# Nanobody substitutions against 3-isopropylmalate dehydratase

The target, bacterial 3-isopropylmalate dehydratase: MKRLFKGKAWKFGDCLDSGNINGVMAGVDPEFHKKVQPGDIIVAGINFGMGSSSENAPRSLKDAGIAAVIAESISNIYLRTLINLGLPAIECSGISQVVEEGDELEVNLESGEVRNLSNGAARRFAPFSDGTIAILDKGGLIPFLRETLARDEV

The starting nanobody, numbered sequentially along its chain: QVQLQESGGGLVQAGDSLRLSCAASGRTGGINLMGWFRQAPGKEREFVAASALADAVADSVKGRFTISRNNAKNTVYLQMNSLKPEDTAVYYCVALEIYRDPETGELRVYSYWGQGTQVTVSS

Predicted starting complex, target first:
């Protein structure tokens, strides 16, 4: 997985629950699955993924080829589940104030920066830990474990 | 640097439950992840469950096995319910340390394995 990447932003609101998110945002826009392209980025407000612990909704985003979710805040369960599925989940304060739908974003997972290439704005986020990067590099927790555990130190 | 001590294996009947434990000792401050793999006779070692950012279990045991962790004790648990004969295997505890090579910036992974505990499920 690339640690520096670009993608088109799709802007959504606050307090999106699993019903909103499942089926690739079908609860907000039933036609979004026809609009989204692999490599696109979801931008949202506060409390992305509130309420539910279901894996179905995060998986629908992964399966659609979403490159990242960037939000003002993300529920702890969604943040962890998205990362375990190999989808960067980024809490980025102020992101909704500097991104409009259709903007081209550049994301750097190493430095913790989101740049809006369409308007020149930038916002920072806490860089991922080395453990998180290792998981994302392999496309998720299970692929990471499978690739890593062929080694034997006996 | 890290030693893993597994316990809780045994012989049980189909439908029974078992709880495996794995305690890590030594230089445990660098452990990023702990989990369980299993190996049945004549098969390759396969993933069962891991406790990381979020817990994950293999599809073949989803709904029956649960992983949990006590960080204060550096111990991971595998609760195995509704056991089936096909769950018969040696269950291995694993711990991973992940760190960045300061020269190259590359991520390096070190694994530590327990000796394994036998689980046998008779029909």
């Amino acid at each position: 997985m690339k640690r520096l990447f670009k993608g088109k932003a799709w802007k959504f609101g606050d307090c999106l629950d699993s019903g909103n998110i499942n089926g690739v945002m079908a609860g907000v826009d039933p036609e979004f699955h026809k609009k989204v392209q692999p490599g696109d980025i979801i931008v949202a407000g506060i409390n992305f993924g509130m309420g539910s612990s279901s894996e179905n909704a995060p998986r629908s985003l992964k399966d659609a080829g979403i490159a990242a979710v960037i939000a003002e805040s993300i529920s702890n369960i969604y943040l962890r589940t998205l990362i375990n599925l190999g989808l960067p989940a980024i809490e980025c304060s102020g992101i909704s104030q500097v991104v409009e739908e259709g903007d081209e974003l550049e994301v750097n997972l190493e430095s913790g920066e989101v740049r809006n290439l369409s308007n020149g704005a930038a916002r920072r986020f806490a860089p991922f830990s080395d453990g998180t990067i290792a998981i994302l590099d392999k496309g998720g927790l299970i692929p990471f474990l499978r690739e890593t555990l062929a080694r034997d130190e006996v | 640097q890290v030693q893993l001590q597994e316990s809780g294996g045994g012989l049980v009947q189909a439908g029974d439950s078992l709880r495996l434990s794995c305690a890590a000792s030594g230089r445990t401050g660098g452990i990023n992840l702990m989990g369980w793999f299993r190996q049945a006779p004549g098969k390759e070692r396969e993933f069962v469950a891991a406790s990381a950012l979020a817990d994950a279990v293999a599809d073949s045991v989803k709904g029956r096995f649960t992983i949990s962790r006590n960080n204060a004790k550096n111990t991971v648990y595998l609760q195995m319910n509704s056991l089936k004969p096909e769950d018969t295997a040696v269950y291995y505890c694993v711990a991973l340390e992940i760190y960045r090579d300061p020269e190259t910036g590359e991520l390096r992974v070190y694994s530590y394995w327990g000796q394994g505990t036998q689980v046998t499920v008779s029909s």

All structures and binding effects described here are computed predictions, not measurements.

## Step 1: S111N

S111, in the binder's CDR3, grazes target L149. Would S111N hurt the binder's grip?

No, predicted binding holds steady. Asparagine rests more fully against L149 without evident benefit, so the starting design remains the template for further substitutions.

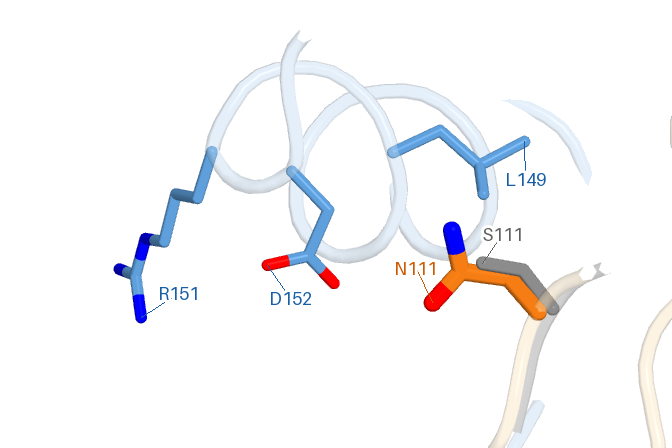
S111N near target L149, R151 and D152, with the old side chain gray, the new one orange and target residues blue. These views use one predicted model apiece and draw its polar contacts as dashes; only those that persist from model to model count as bonds in the text.

## Step 2: A54F, I98L, Y110F

In CDR2, A54 touches target R80 and makes a backbone hydrogen bond to N84. In CDR3, I98 meets target G131, A134 and F144, while Y110 has no lasting partner. Is this variant a stronger binder or a weaker one?

A far weaker one, by prediction, and it is dropped. No reliable binding arrangement emerges, so the cause cannot be traced.

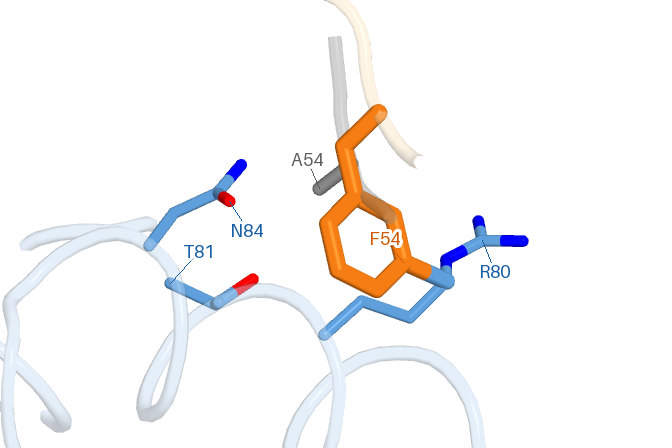
A54F with target R80, T81 and N84.

## Step 3: E97K

CDR3's E97 makes no consistent target contact. Would one anticipate poorer binding with E97K?

No, comparable binding is predicted, and the template stays. Lysine finds no partner either, which probably explains why reversing the charge matters little.

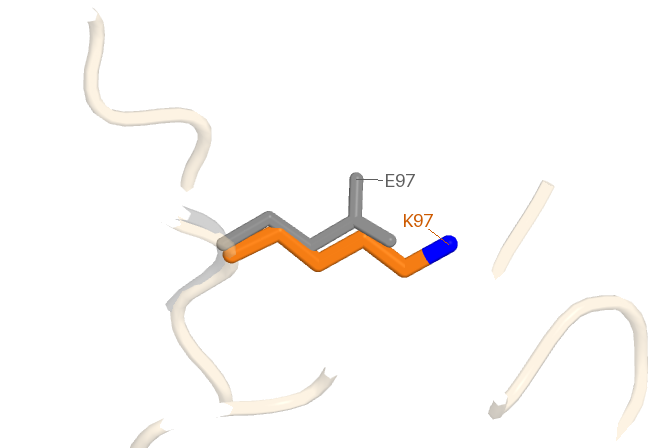
E97K, with no target residue close enough to draw.

## Step 4: G105N

G105 in CDR3 just brushes target R3. Would G105N loosen the binder's hold?

No, binding is expected to stay level, leaving the template unchanged. Asparagine loses that faint contact, which apparently contributes little.

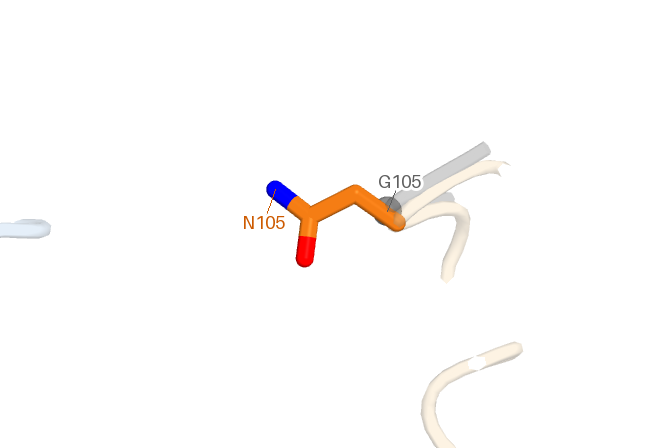
G105N, with no target residue within drawing range.

## Step 5: V109A

CDR3's V109 lies against target F144 and T148. Does V109A make a stronger binder or a weaker one?

Neither; predicted binding is equivalent, and valine stays. Alanine only skims T148, suggesting that valine's side-chain contacts are dispensable here.

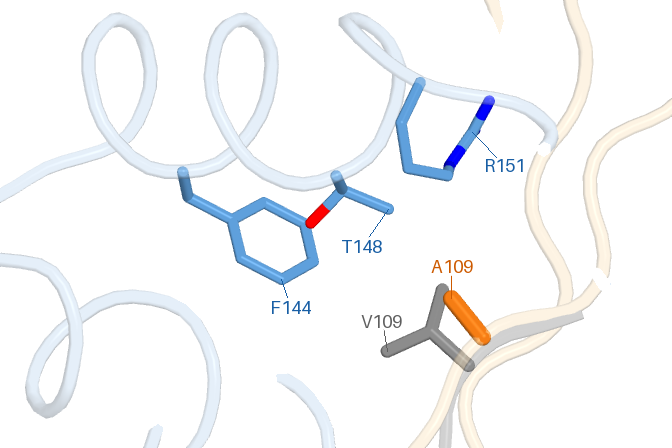
V109A with target F144, T148 and R151.

## Step 6: S111W

Binder S111 still sits lightly against target L149. Would one expect S111W to bind less well?

Yes, weaker binding is predicted, and serine stays. Tryptophan reaches target F144, L145 and V154, but the binder docks differently. The large ring may not fit the original arrangement.

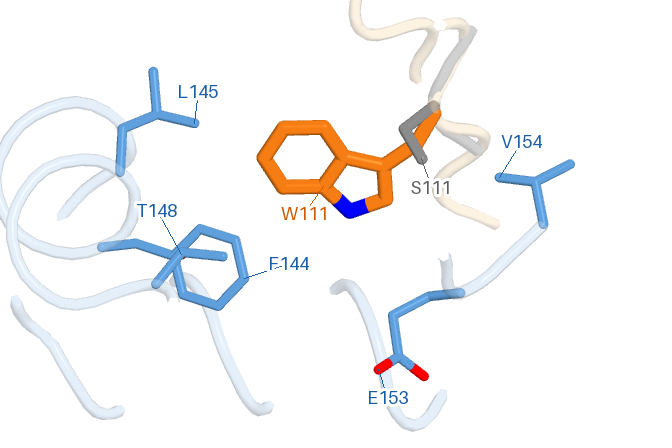
S111W with target F144, L145, T148, E153 and V154, the old binder overlaid on the new pose.

## Step 7: L107I

L107 in CDR3 rests on target D130, I133 and A134. Would L107I hurt binding?

No, it is predicted to improve it, and this becomes the template. Isoleucine keeps only I133 and A134. Binder I98 loses target A134, while binder R100 gains a hydrogen bond to the backbone of target F128. Branching nearer the backbone may seat the loop better.

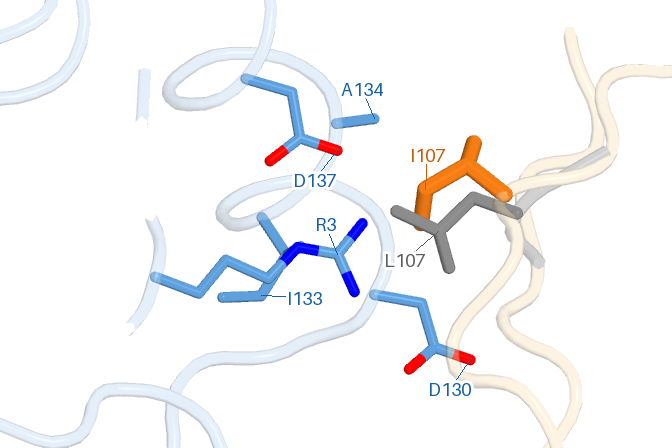
L107I with target R3, D130, I133, A134 and D137.

## Step 8: N32L, L96F, R100Y

CDR1's N32 grazes target G131, and CDR3's L96 touches F144 and L149. Binder R100, though near the like-charged target R3, forms salt bridges with E110 and D130 and hydrogen bonds with F128 and D130. Is this variant stronger or weaker?

Far weaker in the prediction, with no dependable docking, so it is discarded. Tyrosine cannot form those salt bridges, a plausible cost, though the other substitutions may also matter.

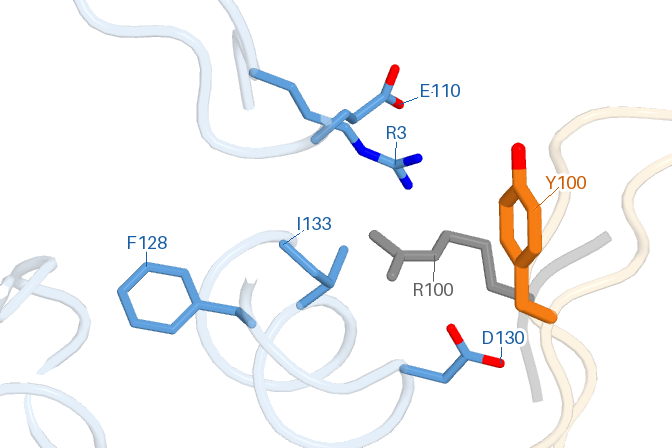
R100Y with target R3, E110, F128, D130 and I133.

## Step 9: A52F, A54L, Y110D

CDR2's A52 now only brushes target L141. Binder A54 touches target R80 and bonds to N84, while binder Y110 remains unpartnered. Would one anticipate poorer binding from these substitutions?

No, better binding is predicted, and all three join the template. F52 covers target G131 and I135, L54 lies against R80 and T81, and D110 stays free. Binder I107 and W113 gain target D130 and D152, respectively, while the bonds from binder R100 to F128 and G105 to R3 disappear. Larger nonpolar side chains probably bury more helix surface, but no substitution can be credited alone.

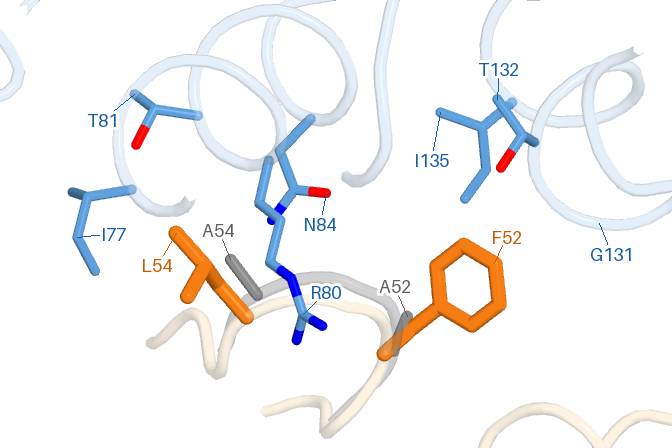
A54L and A52F with target I77, R80, T81, N84, G131, T132 and I135.

## Step 10: L53F, A56L, R100I

In CDR2, L53 contacts target R80 and I83, with a backbone bond to R80, and A56 skims L141. Binder R100 retains both salt bridges. Would this variant hurt the grip?

Yes, predicted binding weakens greatly, so the template stands. F53 adds target L79, L56 meets L141 and I142, and I100 touches D130 and I133. The salt bridges vanish, however, and binder I107 slips off D130 and I133. The added nonpolar contacts may not repay those losses.

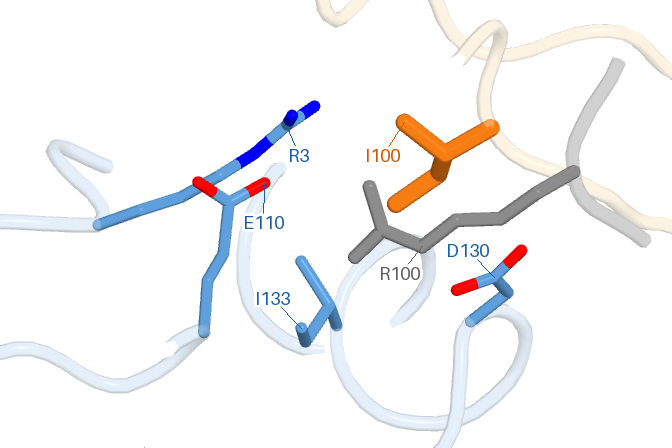
R100I with target R3, E110, D130 and I133.

## Step 11: V94L

V94, at the base of CDR3, touches target L149. Does V94L strengthen or weaken the binder?

It strengthens predicted binding and is carried forward. Leucine itself merely grazes target L145, but binder R45 now meets L149, and both S111 and the V109 backbone hydrogen-bond to target R151. Binder V109 loses T148, and W113 no longer rests on D152. The benefit seems indirect, perhaps from reseating the end of this target helix.

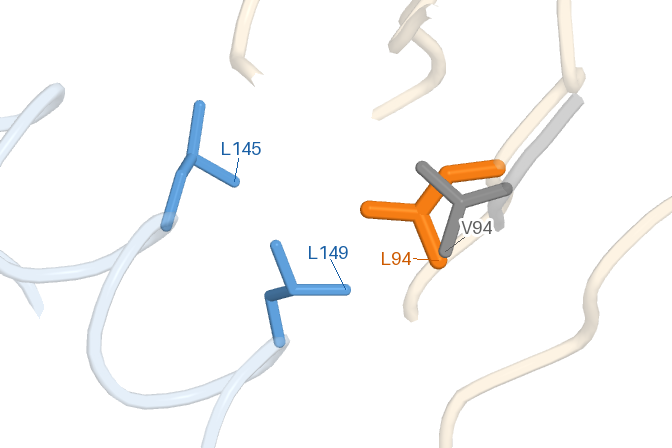
V94L with target L145 and L149.

## Step 12: L54T, I107L, S111G

Binder L54 contacts target R80 and T81, and binder I107 meets D130, I133 and A134. Binder S111 now hydrogen-bonds to target R151 and D152. Would one expect this variant to bind less well?

Yes, far weaker binding is predicted, and it is set aside. T54 trades target T81 for N84, L107 keeps the same partners, and G111 has none. Binder R100 and W113 lose hydrogen bonds to D130 and D152. Removing serine's hydroxyl and undoing step 7 could both contribute.

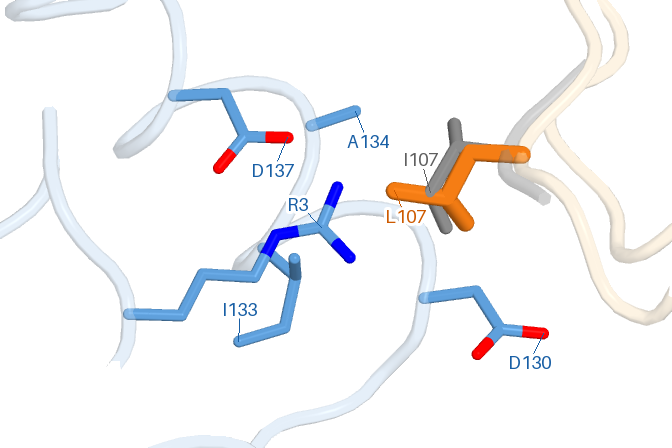
I107L with target R3, D130, I133, A134 and D137.

## Step 13: L33F, F52L, V109F

CDR1's L33 touches target L145, and binder F52 covers G131 and I135. Binder V109 meets target F144 and bonds to R151. Would these substitutions hurt binding?

Yes, the predicted loss is large, and none is kept. F33 retains target L145, L52 loses G131, and F109 adds side-chain contact with T148 and R151. Crowding by the new rings or reduced coverage at 52 might be responsible, but the contacts do not settle it.

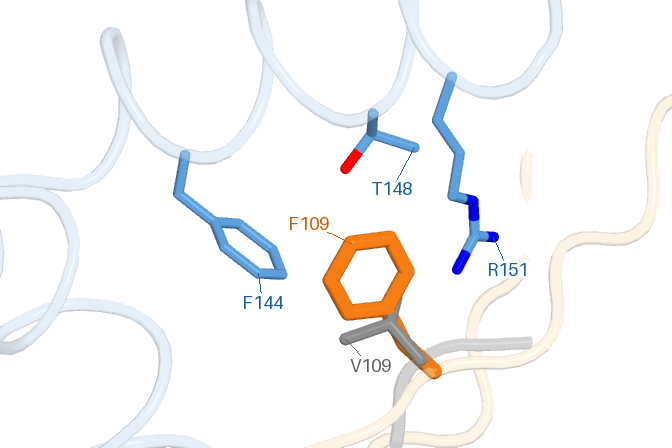
V109F with target F144, T148 and R151.

## Step 14: A50W, I98L, V109I

CDR2's A50 brushes target L141 and L145. Binder I98 contacts target G131 and F144, and binder V109 meets F144 and R151. Is this variant stronger or weaker?

Far weaker, by prediction, so the template stays. No trustworthy complex emerges. Tryptophan may overfill alanine's space, though I98L, shared with step 2, is also suspect.

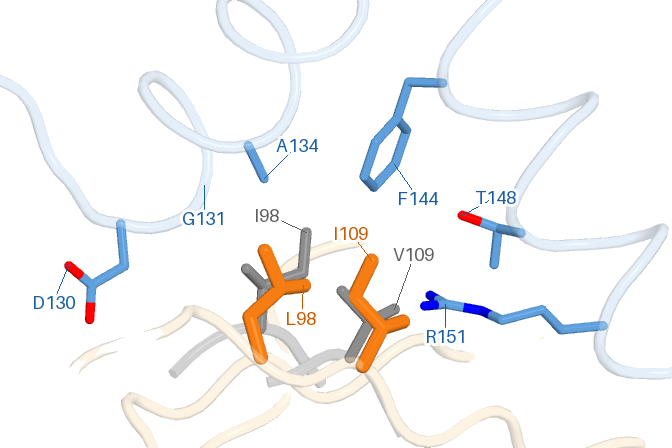
I98L and V109I with target D130, G131, A134, F144, T148 and R151.

## Step 15: S111A

Binder S111 hydrogen-bonds to target R151 and D152. Would one anticipate poorer binding with S111A?

Yes, weaker binding is predicted, and serine is retained. Alanine only skims target T148 and D152, while binder L96 gains T148 and F37 loses L145. The missing hydroxyl is the likely cause, consistent with polar asparagine being tolerated on the starting template.

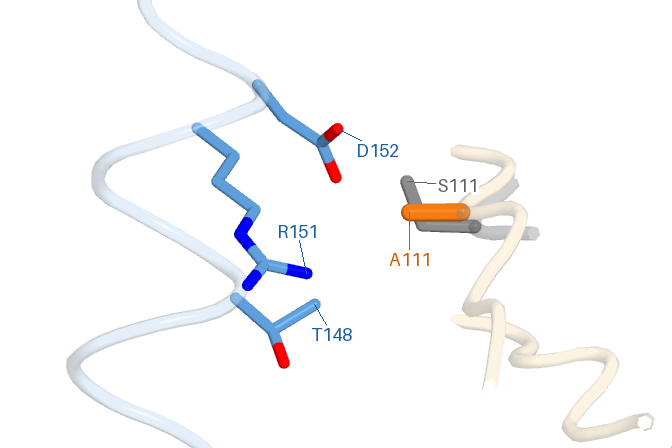
S111A with target T148, R151 and D152.

## Step 16: N32D

CDR1's N32 now has no lasting target contact. Would N32D hurt the grip?

No, predicted binding holds steady, and the template is unchanged. Aspartate is also unpartnered, so its charge probably matters little, although binder R100 loses its backbone bond to target D130.

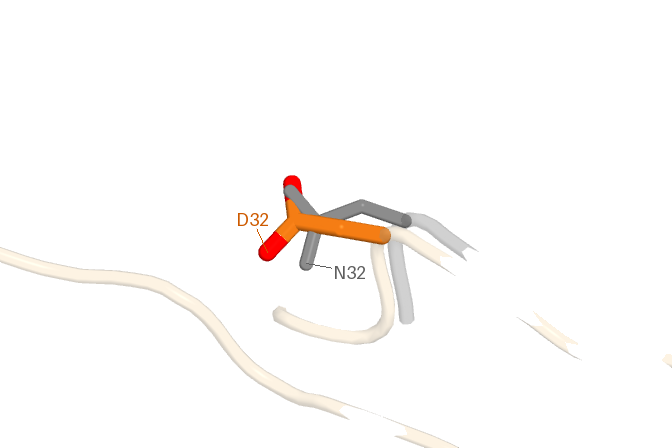
N32D, with no target residue near enough to show.

## The resulting design

The best design, from step 11, carries A52F, A54L, V94L, L107I and Y110D. It is predicted to bind far better than the start, with a confidently modelled interface.

Its sequence: QVQLQESGGGLVQAGDSLRLSCAASGRTGGINLMGWFRQAPGKEREFVAASFLLDAVADSVKGRFTISRNNAKNTVYLQMNSLKPEDTAVYYCLALEIYRDPETGEIRVDSYWGQGTQVTVSS

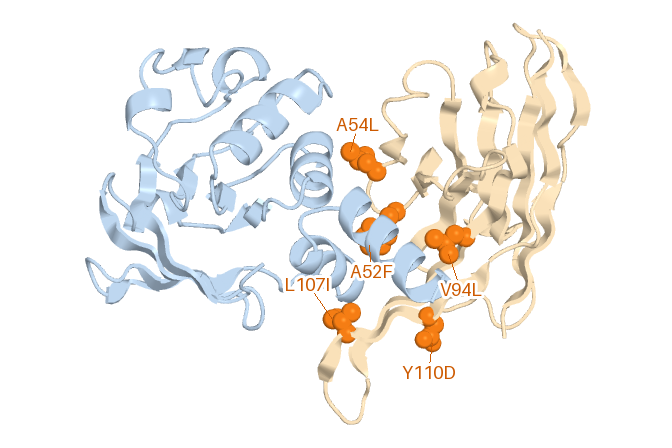
The final complex, target pale blue and binder pale orange, with side chains that differ from the start as orange spheres.

## What this target wants

The predictions favor nonpolar coverage of the target's helices. Binder L33, F37, F47, L96, I98, V109 and W113 cover the stretch from target I142 to L149. Binder F52 and I107 address target G131 to I135, while L53 and L54 meet R80, T81 and I83. Isoleucine at 107 and leucine at 94 each help alone, whereas F52, L54 and D110 are supported as a group.

The favored polar anchors are binder R100, pairing with target E110 and D130, and a small hydrogen-bonding side chain at 111, facing R151 and D152.

The predictions argue against tryptophan or alanine at binder position 111. Replacing R100, introducing I98L, or placing aromatics at 33, 50, 53, 54, 96 or 109 looks risky, though each appears only in combination. The substitutions tried alone at 32, 97 and 105, which scarcely engage the target, offer no predicted gain.